Notes on a minibinder for an SsgA family protein from Streptomyces

The target was an SsgA family sporulation/cell division regulator from Streptomyces; the chain used may be one domain of it. Proteins of this family help control the cell division that accompanies sporulation.

Target sequence: MTITQPLRMSLIFSDTEVPIPAVLIYHSRDPYAVLLDTNMGTESHAVWTFARDLLADGISAPGSVGDGDVRIMRHAYGAVFMSFTSPEGMALAEVDADDIDAFLTKSYATVPEGTEREHLGMDAELAHLLGEAA

The site was a sheet edge and its neighbouring loops. Its greasy part was formed by target residues Ile12, Phe13, Met73, Phe81, Met82, Met90 and Leu92. Around it lay charged Glu17, Arg71 and Glu94, along with polar Ser14, Thr16, His75 and Ser83.

The binder was a minibinder of 88 residues, mostly strands.

Starting binder sequence: MRYYELILETPDASFRIVKYEDGRVEYDIEVYREDEPPPEFRQFVDGDNPVKIYYDYERNIVSVIAIDEDGEIREYESRVERLEFRRI

A model of the two together, with the target as the first chain:
Amino acid sequence: MTITQPLRMSLIFSDTEVPIPAVLIYHSRDPYAVLLDTNMGTESHAVWTFARDLLADGISAPGSVGDGDVRIMRHAYGAVFMSFTSPEGMALAEVDADDIDAFLTKSYATVPEGTEREHLGMDAELAHLLGEAA
Amino acid sequence: MRYYELILETPDASFRIVKYEDGRVEYDIEVYREDEPPPEFRQFVDGDNPVKIYYDYERNIVSVIAIDEDGEIREYESRVERLEFRRI
Repeated sequence: MTITQPLRMSLIFSDTEVPIPAVLIYHSRDPYAVLLDTNMGTESHAVWTFARDLLADGISAPGSVGDGDVRIMRHAYGAVFMSFTSPEGMALAEVDADDIDAFLTKSYATVPEGTEREHLGMDAELAHLLGEAA
Repeated sequence: MRYYELILETPDASFRIVKYEDGRVEYDIEVYREDEPPPEFRQFVDGDNPVKIYYDYERNIVSVIAIDEDGEIREYESRVERLEFRRI
């Protein structure tokens, strides 16, 4: 099962803010991960993969969470900030928190926390078996 | 053509927000002691890193959201000591 959620997201620069197309995607057969698809249809198109629990922690914990390419901090007044790190540099984005809350509600209704292993797809199960047999 | 300008002065820096009639916003941070800046403001002396500036009228606080050298999202707050507002 695939869940999608459009995000009201803006990229933040030193002197301006630019709204960009963005969608969060959850595939129940890859239950630990989420995909963030940004700038679809442009030269800046990028897809980021990170843990669902990173996103959940980012909106519930104080301060910034994450220690990899994607970091998240919930701010007051319904905003969530995300940073993205690549070889070309770092980017900062602002997202409406209600959109992230809606996505997480839908994804956890489909695959509840703690039940992720029960939803692993055939490819993931096969990779696990092959690793043990090798 | 028409715009308004808000200048917020704090003990360590001046924050400038310009809003144009067409919706564009410009931000600027001027750190007073560029040769010996407070550690949290060092990145603002020469950098063009992304920043978001808020002014909270009720608390009289300016807030800056930025990414530090380690890629962490940080918020810096200062109490505003002086405010200038211009509308052109």

In the starting model, binder Ile65, Ile67 and Ile73 covered the greasy patch, with Pro50 and Tyr54 beside them. Binder Lys52 paired with target Glu17 and Glu94, and the backbone of Gly71 hydrogen-bonded to target Arg71 and Ser83. A structure prediction model produced every structure and every binding outcome described here; none was measured. Each variant was compared with the parent sequence, meaning the best design up to that point.

The first variant combined Pro50→Ala in a loop, Ile67→Val on strand 5 and Glu72→Tyr on strand 6. For binding to the target, this set was predicted to be inconsequential, and the parent sequence stayed. Pro50 had rested on target Ile12, Phe13 and Leu92, and Ile67 on Ser83, Met90, Ala91 and Leu92, while Glu72 sat at the margin near Ser64 and Arg71. The variant was not placed securely enough to read its new contacts, so the contacts do not explain the tie.

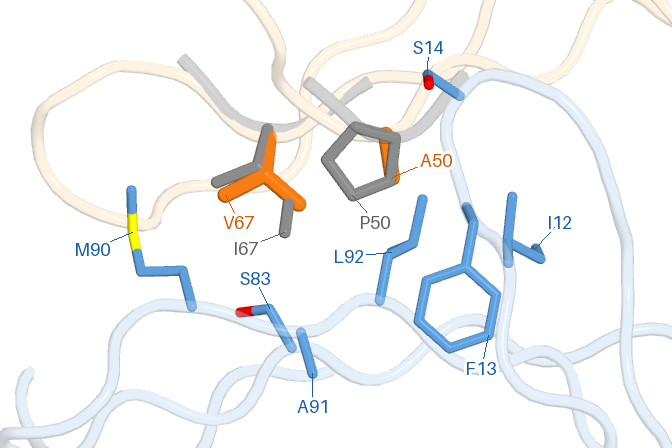
Close-up of Pro50→Ala and Ile67→Val, old side chains gray, new ones orange, and target residues including Phe13, Met90 and Leu92 blue. Each close-up shows one of several predicted models, with close polar atoms joined by dashes; a bond that most other predictions lack is treated as absent in the text.

The next variant carried one edit, Arg59→His, in a loop. My guess is that Arg59→His left binding unchanged, as the model predicted about the same affinity; it was not kept. Arg59 had no lasting contact with the target, and His59 only brushed target Tyr77. An edit at so marginal a place probably had little to act on.

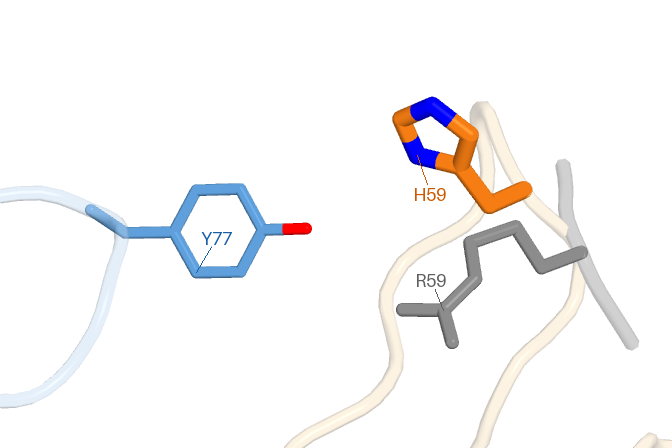
Close-up of Arg59→His with target Tyr77.

Asp48→Asn, Ile65→Glu and Gly71→Leu came next, in a loop, on strand 5 and on strand 6. Predicted affinity of the binder for the target following these edits, with the parent sequence as reference, decreased, and none was carried forward. Ile65 had packed against target Met73, His75 and Phe81; glutamate would put a charge into that largely greasy contact, a likely source of trouble. Gly71→Leu may have contributed too, and the three effects could not be separated.

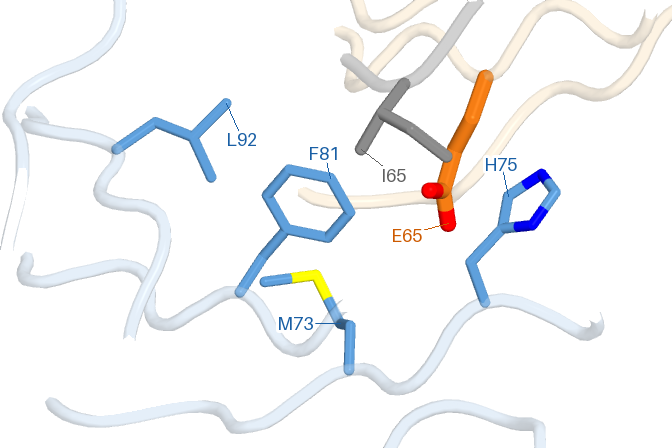
Close-up of Ile65→Glu with target Met73, His75, Phe81 and Leu92.

Ile67→Leu was then tried alone. For binding to the target, it was predicted to be beneficial, and Leu67 entered the parent sequence. Both side chains are greasy and equal in size, differing only in where they branch. Leu67 kept the packing on target Met90, Ala91 and Leu92 but lost that on Ser83. The contact list gives no clear reason for the gain, though it shows the greasy contacts were preserved.

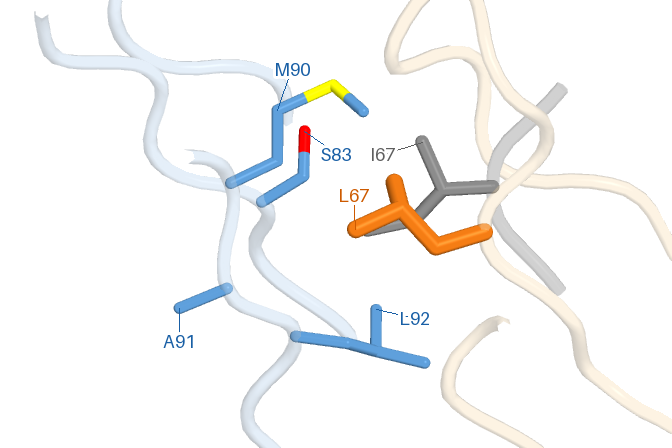
Close-up of Ile67→Leu with target Ser83, Met90, Ala91 and Leu92.

The following variant had Asp48→Pro, Gly71→Asn and Glu72→Ile. My guess is that this set weakened binding, and by the prediction it did so severely; the parent sequence stayed. Gly71 had met target Arg71 and Ser83 through its backbone, and Glu72 had formed a salt bridge with the same arginine. The modelled variant had no dependable position. Asparagine adds a side chain where glycine has none, which may have crowded this close backbone contact, but the other edits were not ruled out.

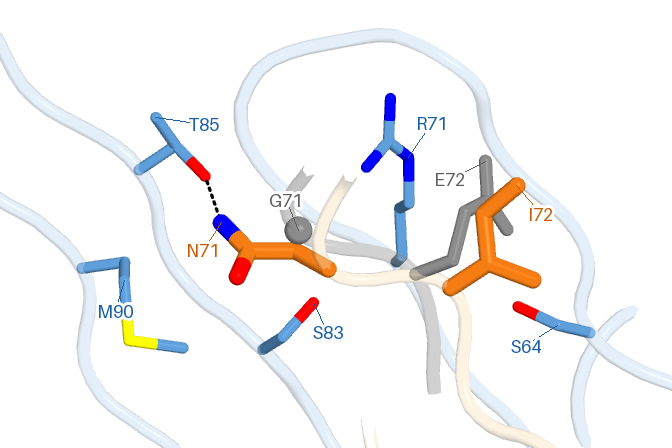
Close-up of Gly71→Asn and Glu72→Ile with target residues including Arg71 and Ser83.

Asn49→Ser, Gly71→Val and Glu72→Asp were tested together. Predicted affinity following these edits, against the parent sequence, decreased greatly, and all three were dropped. Asn49 had made only slight contact with target Ser14. Aspartate keeps the negative charge of glutamate on a shorter side chain, so loss of charge at 72 cannot be the explanation. Valine at 71, like leucine and asparagine before it, adds bulk at the glycine, and that is the likelier suspect.

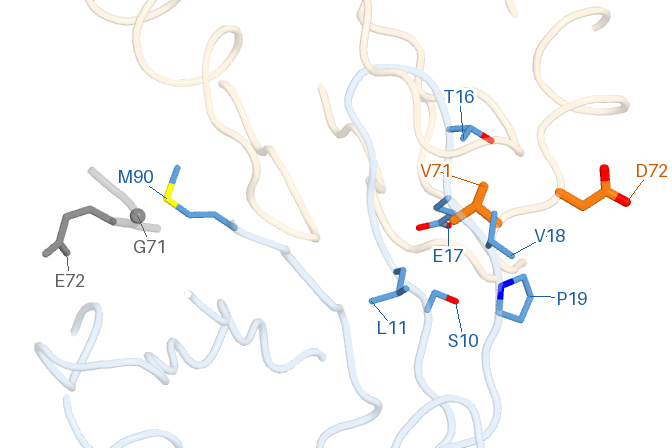
Close-up of Gly71→Val and Glu72→Asp, the variant laid onto the earlier design's pose, with target residues including Thr16, Glu17 and Met90.

Arg59→His returned with Ile65→Val and Ala66→Leu, both on strand 5. For binding to the target, the combination was predicted to be beneficial, and all three edits joined the parent sequence. Val65 held the same target contacts as Ile65, with Met73, His75 and Phe81, so the slightly smaller greasy side chain still served. Leu66 touched target Leu92 no more than Ala66 had. Binder Ser63 gained a hydrogen bond to target His75, while Tyr27 lost its bonds to Asp15 and Glu17. Which edit brought the gain is unresolved.

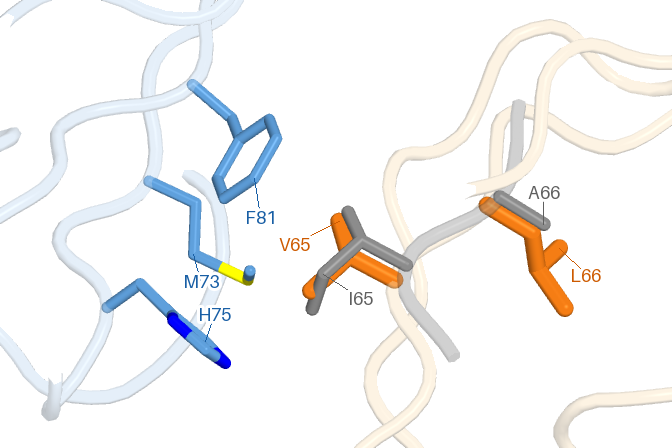
Close-up of Ile65→Val and Ala66→Leu with target Met73, His75 and Phe81.

Next came Pro50→Thr, Leu67→Val and Ser78→Gly. My guess is that these edits weakened binding, with a large predicted loss, and the parent sequence was unchanged. Pro50 and Leu67 both lay against target Leu92, whereas Ser78 had no steady contact. Threonine is more polar than proline and valine is smaller than leucine, so the greasy contact probably shrank, though no reliable arrangement was modelled to confirm it.

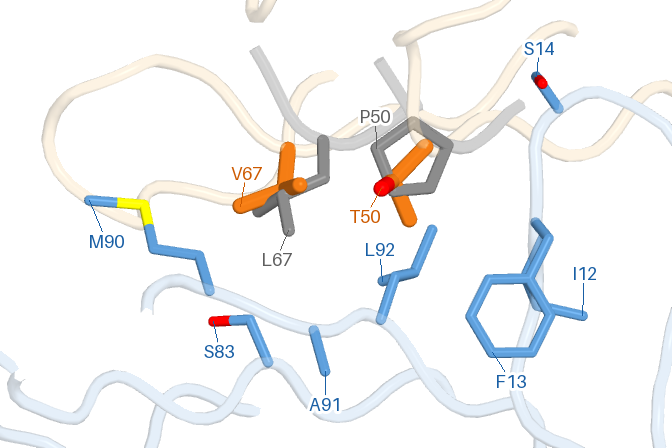
Close-up of Pro50→Thr and Leu67→Val with target residues including Ile12, Phe13, Met90 and Leu92.

Tyr54→Ser, on strand 4, was paired with Leu67→Val. Predicted affinity of this variant, with the parent sequence as reference, decreased greatly, and neither edit was kept. Tyr54 had packed on target His75 and Phe81 and hydrogen-bonded to Glu94. Serine is too small to replace an aromatic ring there, which may account for much of the loss, but Leu67→Val was present as well and the model settled on no clear pose.

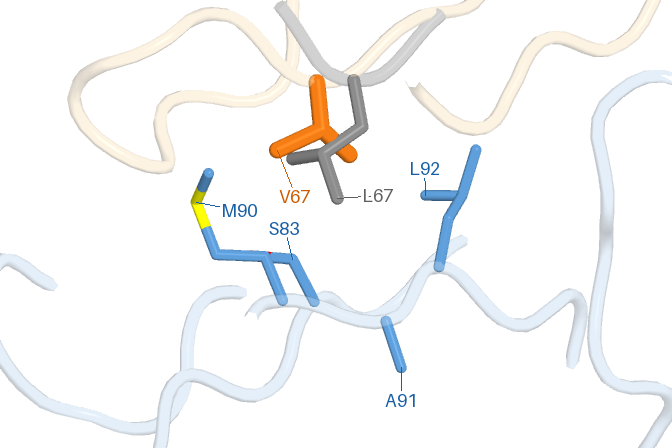
Close-up of Leu67→Val with target Ser83, Met90, Ala91 and Leu92.

Ser63→Thr and Val65→Ile, both on strand 5, formed the next variant. For binding to the target, the pair was predicted to be harmful, and the parent sequence stayed. Thr63 packed on target His75 but gave up the hydrogen bond of Ser63. Ile65 kept all the contacts of Val65. Elsewhere, binder Asp56 lost its packing on target Tyr77, and binder Glu75 its packing on target His75. These shifts are small, and they do not settle which edit was at fault.

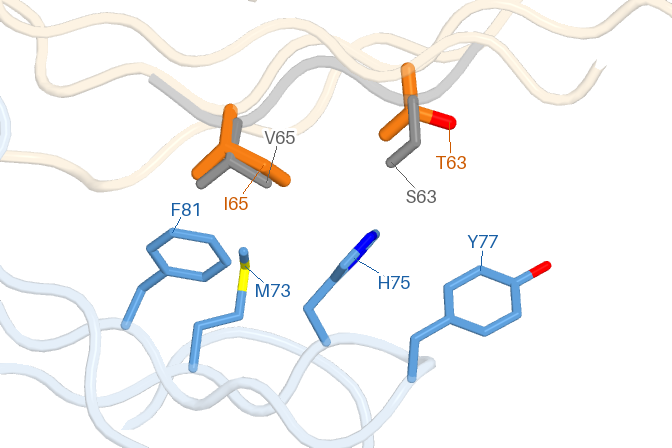
Close-up of Ser63→Thr and Val65→Ile with target Met73, His75, Tyr77 and Phe81.

Leu67→Met, Ile73→Met and Glu75→Val then changed strands 5 and 6 together. My guess is that they left binding unchanged, since the prediction was about level, and they were not carried forward. Met67 kept target Met90, Ala91 and Leu92, and Met73 kept most of the greasy patch but lost target Met82. Val75 still packed on target Met73 and His75 without the hydrogen bond of Glu75. Methionine is also greasy, which probably helped the surface tolerate both swaps.

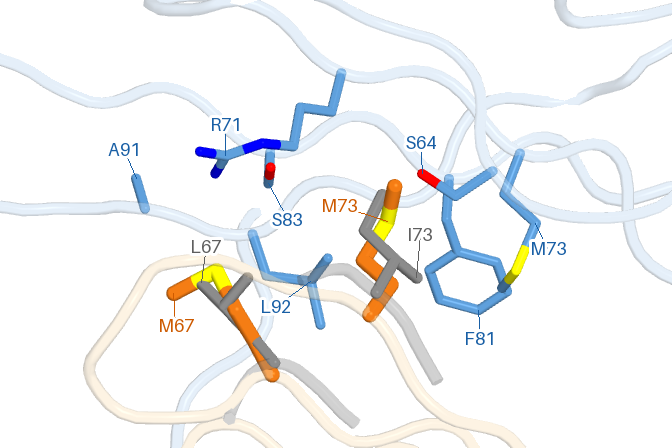
Close-up of Leu67→Met and Ile73→Met with target residues including Met73, Phe81, Ser83 and Leu92.

Asp48→His, Pro50→Phe and Leu66→Ile came as a set. Predicted affinity following these edits, against the parent sequence, decreased, and none was retained. His48 still only grazed target Ser14. Phe50 reached target Met90 and kept Phe13 and Leu92, but lost Ile12, while the neighbouring Val51 lost its backbone pairing with Phe13. The much larger side chain at 50 may have disturbed that loop, though the other edits remain possible causes.

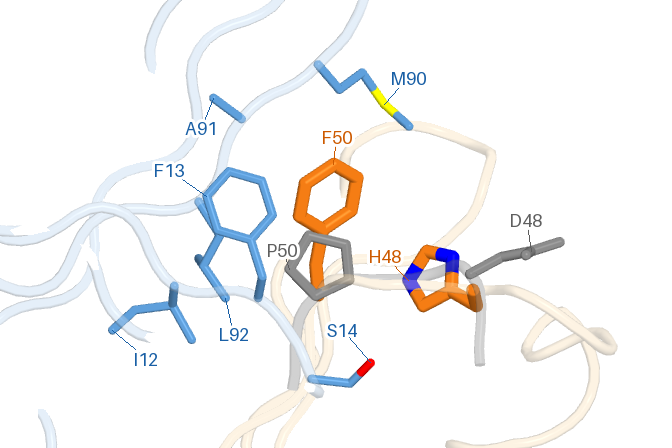
Close-up of Asp48→His and Pro50→Phe with target residues including Ile12, Phe13, Ser14 and Met90.

The next set was Val31→Ala on strand 3, Tyr54→Phe on strand 4 and Val65→Ile on strand 5. For binding to the target, it was predicted to be beneficial, and all three edits entered the parent sequence. Residue 31 had no steady target contact before or after. Phe54 lost the hydrogen bond to target Glu94 but kept its ring against His75 and Phe81, so the aromatic packing probably mattered more than the hydroxyl. Ile65 kept Met73 and Phe81 but not His75. Binder Lys19 and Gly23 gained contacts with target Glu17. The share of each edit is unknown.

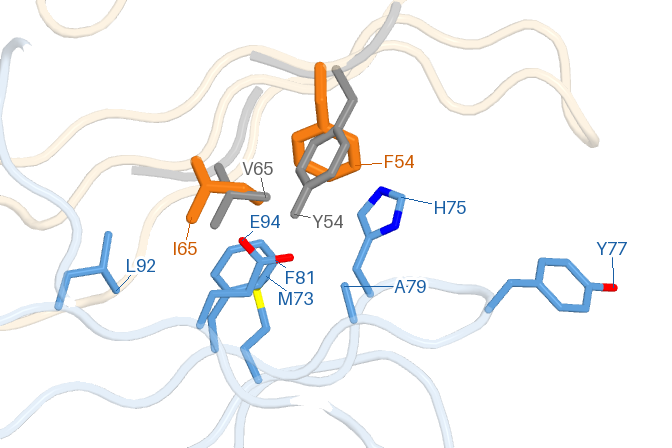
Close-up of Tyr54→Phe and Val65→Ile with target residues including Met73, His75, Phe81 and Glu94.

Ile73→Trp and Glu75→Thr followed on strand 6. My guess is that this pair weakened binding, with a large predicted loss, and the parent sequence stayed. Trp73 kept target Met73, Phe81, Ser83 and Leu92 but lost Met82. Thr75 only grazed target His75, where Glu75 had hydrogen-bonded. Tryptophan is far bulkier than isoleucine and may have fitted poorly in the middle of the patch, but the pair was not split.

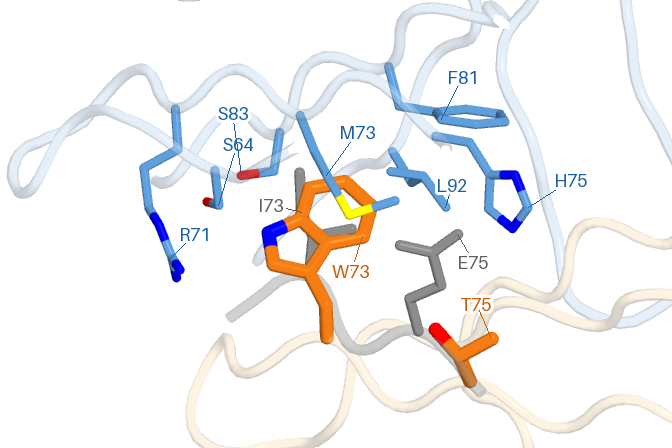
Close-up of Ile73→Trp and Glu75→Thr with target residues including Met73, His75, Phe81 and Leu92.

Arg24→Tyr, Val51→Thr and Lys52→His were combined on strands 3 and 4. Predicted affinity of the variant, with the parent sequence as reference, decreased, and the edits were left out. Tyr24 gained packing on target Thr16 and Val18, and Thr51 kept its backbone pairing with Phe13 but lost Ser14. Lys52 had formed salt bridges with target Glu17 and Glu94; His52 kept only a hydrogen bond to Glu17. Histidine carries less positive charge than lysine near neutral pH, a plausible cause of the loss beside two acids.

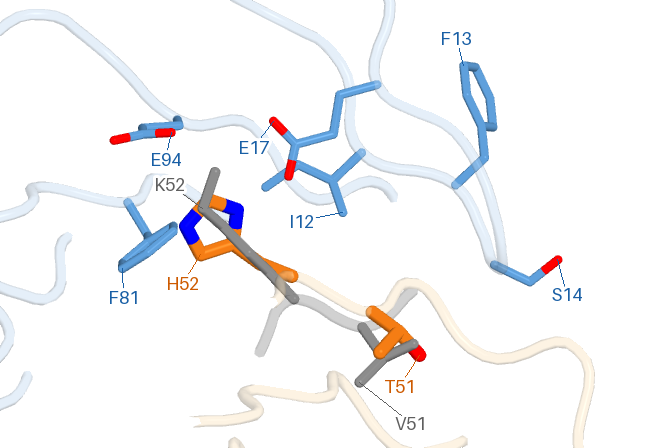
Close-up of Val51→Thr and Lys52→His with target residues including Phe13, Ser14, Glu17 and Glu94.

Ser63→Thr was now tested alone. For binding to the target, it was predicted to be inconsequential, so the parent sequence kept Ser63. Thr63 still packed on target His75 without the hydrogen bond. Binder Pro50 regained Ile12, while the salt bridge from Lys19 to target Glu17 disappeared. The retained packing may have offset the lost bond.

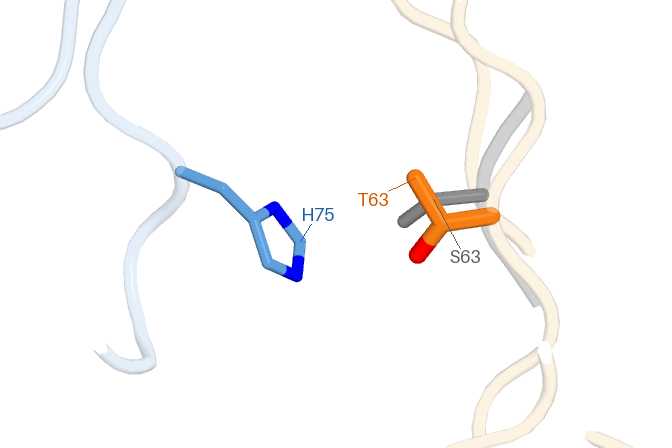
Close-up of Ser63→Thr with target His75.

Ser63→Thr was tried again, now with Leu66→Ala. My guess is that the pair strengthened binding, as predicted, and both edits were carried forward. Since Ser63→Thr alone had made no difference, the gain points to Leu66→Ala, at least beside Thr63. Leu66 had no steady contact, and Ala66 only skimmed target Leu92. Little was lost by removing the larger greasy side chain, but the contacts do not show why its removal helped.

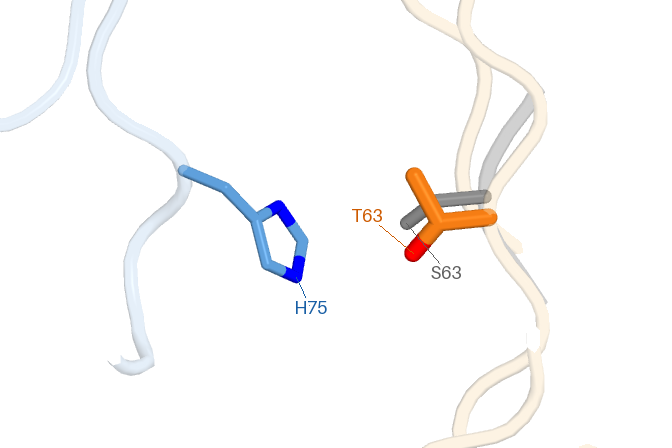
Close-up of Ser63→Thr with target His75.

Thr63→Ala and Glu72→Ser made up the last variant. Predicted affinity following these edits, with the parent sequence as reference, increased, and both were kept. Ala63 merely touched target His75, and Ser72 lost the salt bridge of Glu72 with target Arg71. Binder Tyr27 gained a hydrogen bond to target Glu17, and Pro50 gained packing on Phe13. Those distant gains may have compensated, but neither edit can be credited separately.

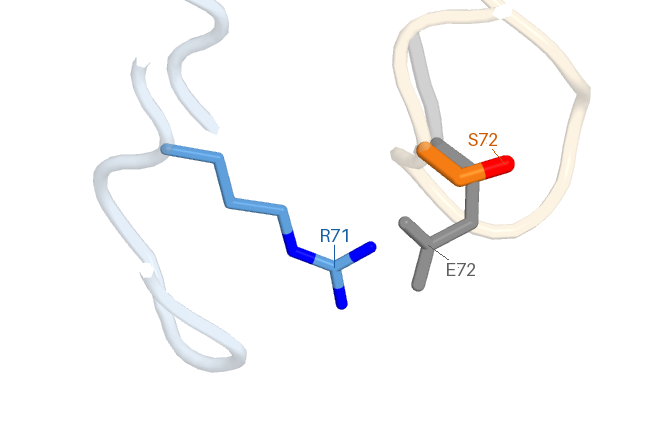
Close-up of Glu72→Ser with target Arg71.

This last variant was the best design overall, predicted to bind far better than the starting one. It differed from the start by Val31→Ala, Tyr54→Phe, Arg59→His, Ser63→Ala, Ile67→Leu and Glu72→Ser.

Final binder sequence: MRYYELILETPDASFRIVKYEDGRVEYDIEAYREDEPPPEFRQFVDGDNPVKIFYDYEHNIVAVIALDEDGSIREYESRVERLEFRRI

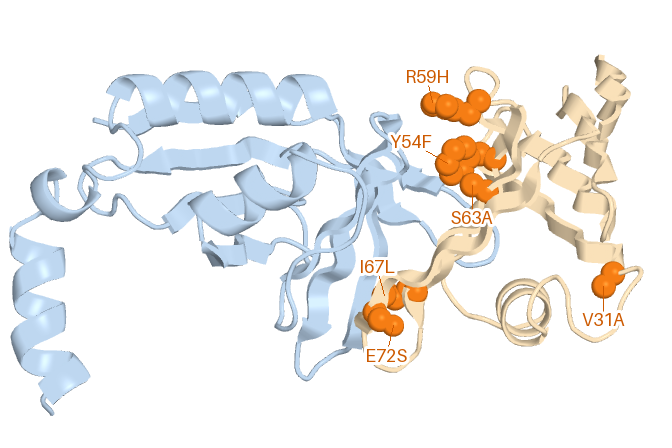
The whole final complex, target pale blue and binder pale orange, with side chains that differ from the start as orange spheres.

Taken together, the predictions favored a binder that covers the target's greasy patch with well-sized greasy side chains. At 67, leucine was the clearest choice, having gained on its own; methionine was tolerated in a mixed set, while valine appeared in one neutral set and two severe losses. Position 65 suited isoleucine or valine, and the charged glutamate there came with a loss. Position 73 suited isoleucine, with methionine tolerated in company and bulky tryptophan best avoided. Position 54 called for an aromatic ring, with or without its hydroxyl, over target His75 and Phe81.

At 52, a lysine between target Glu17 and Glu94 looked worth keeping. Gly71 was best left without a side chain, as leucine, asparagine and valine there all came with losses, though never alone. Pro50 also looked best left in place: alanine came in a neutral set, but threonine and phenylalanine came in losing ones. Position 66 favored small alanine over leucine in the final background. The edge was more forgiving: serine, threonine and alanine all served at 63, and the salt bridge from 72 to target Arg71 proved dispensable in the model. Most of these lessons come from edits made together, so they are leads for single-edit tests rather than settled rules.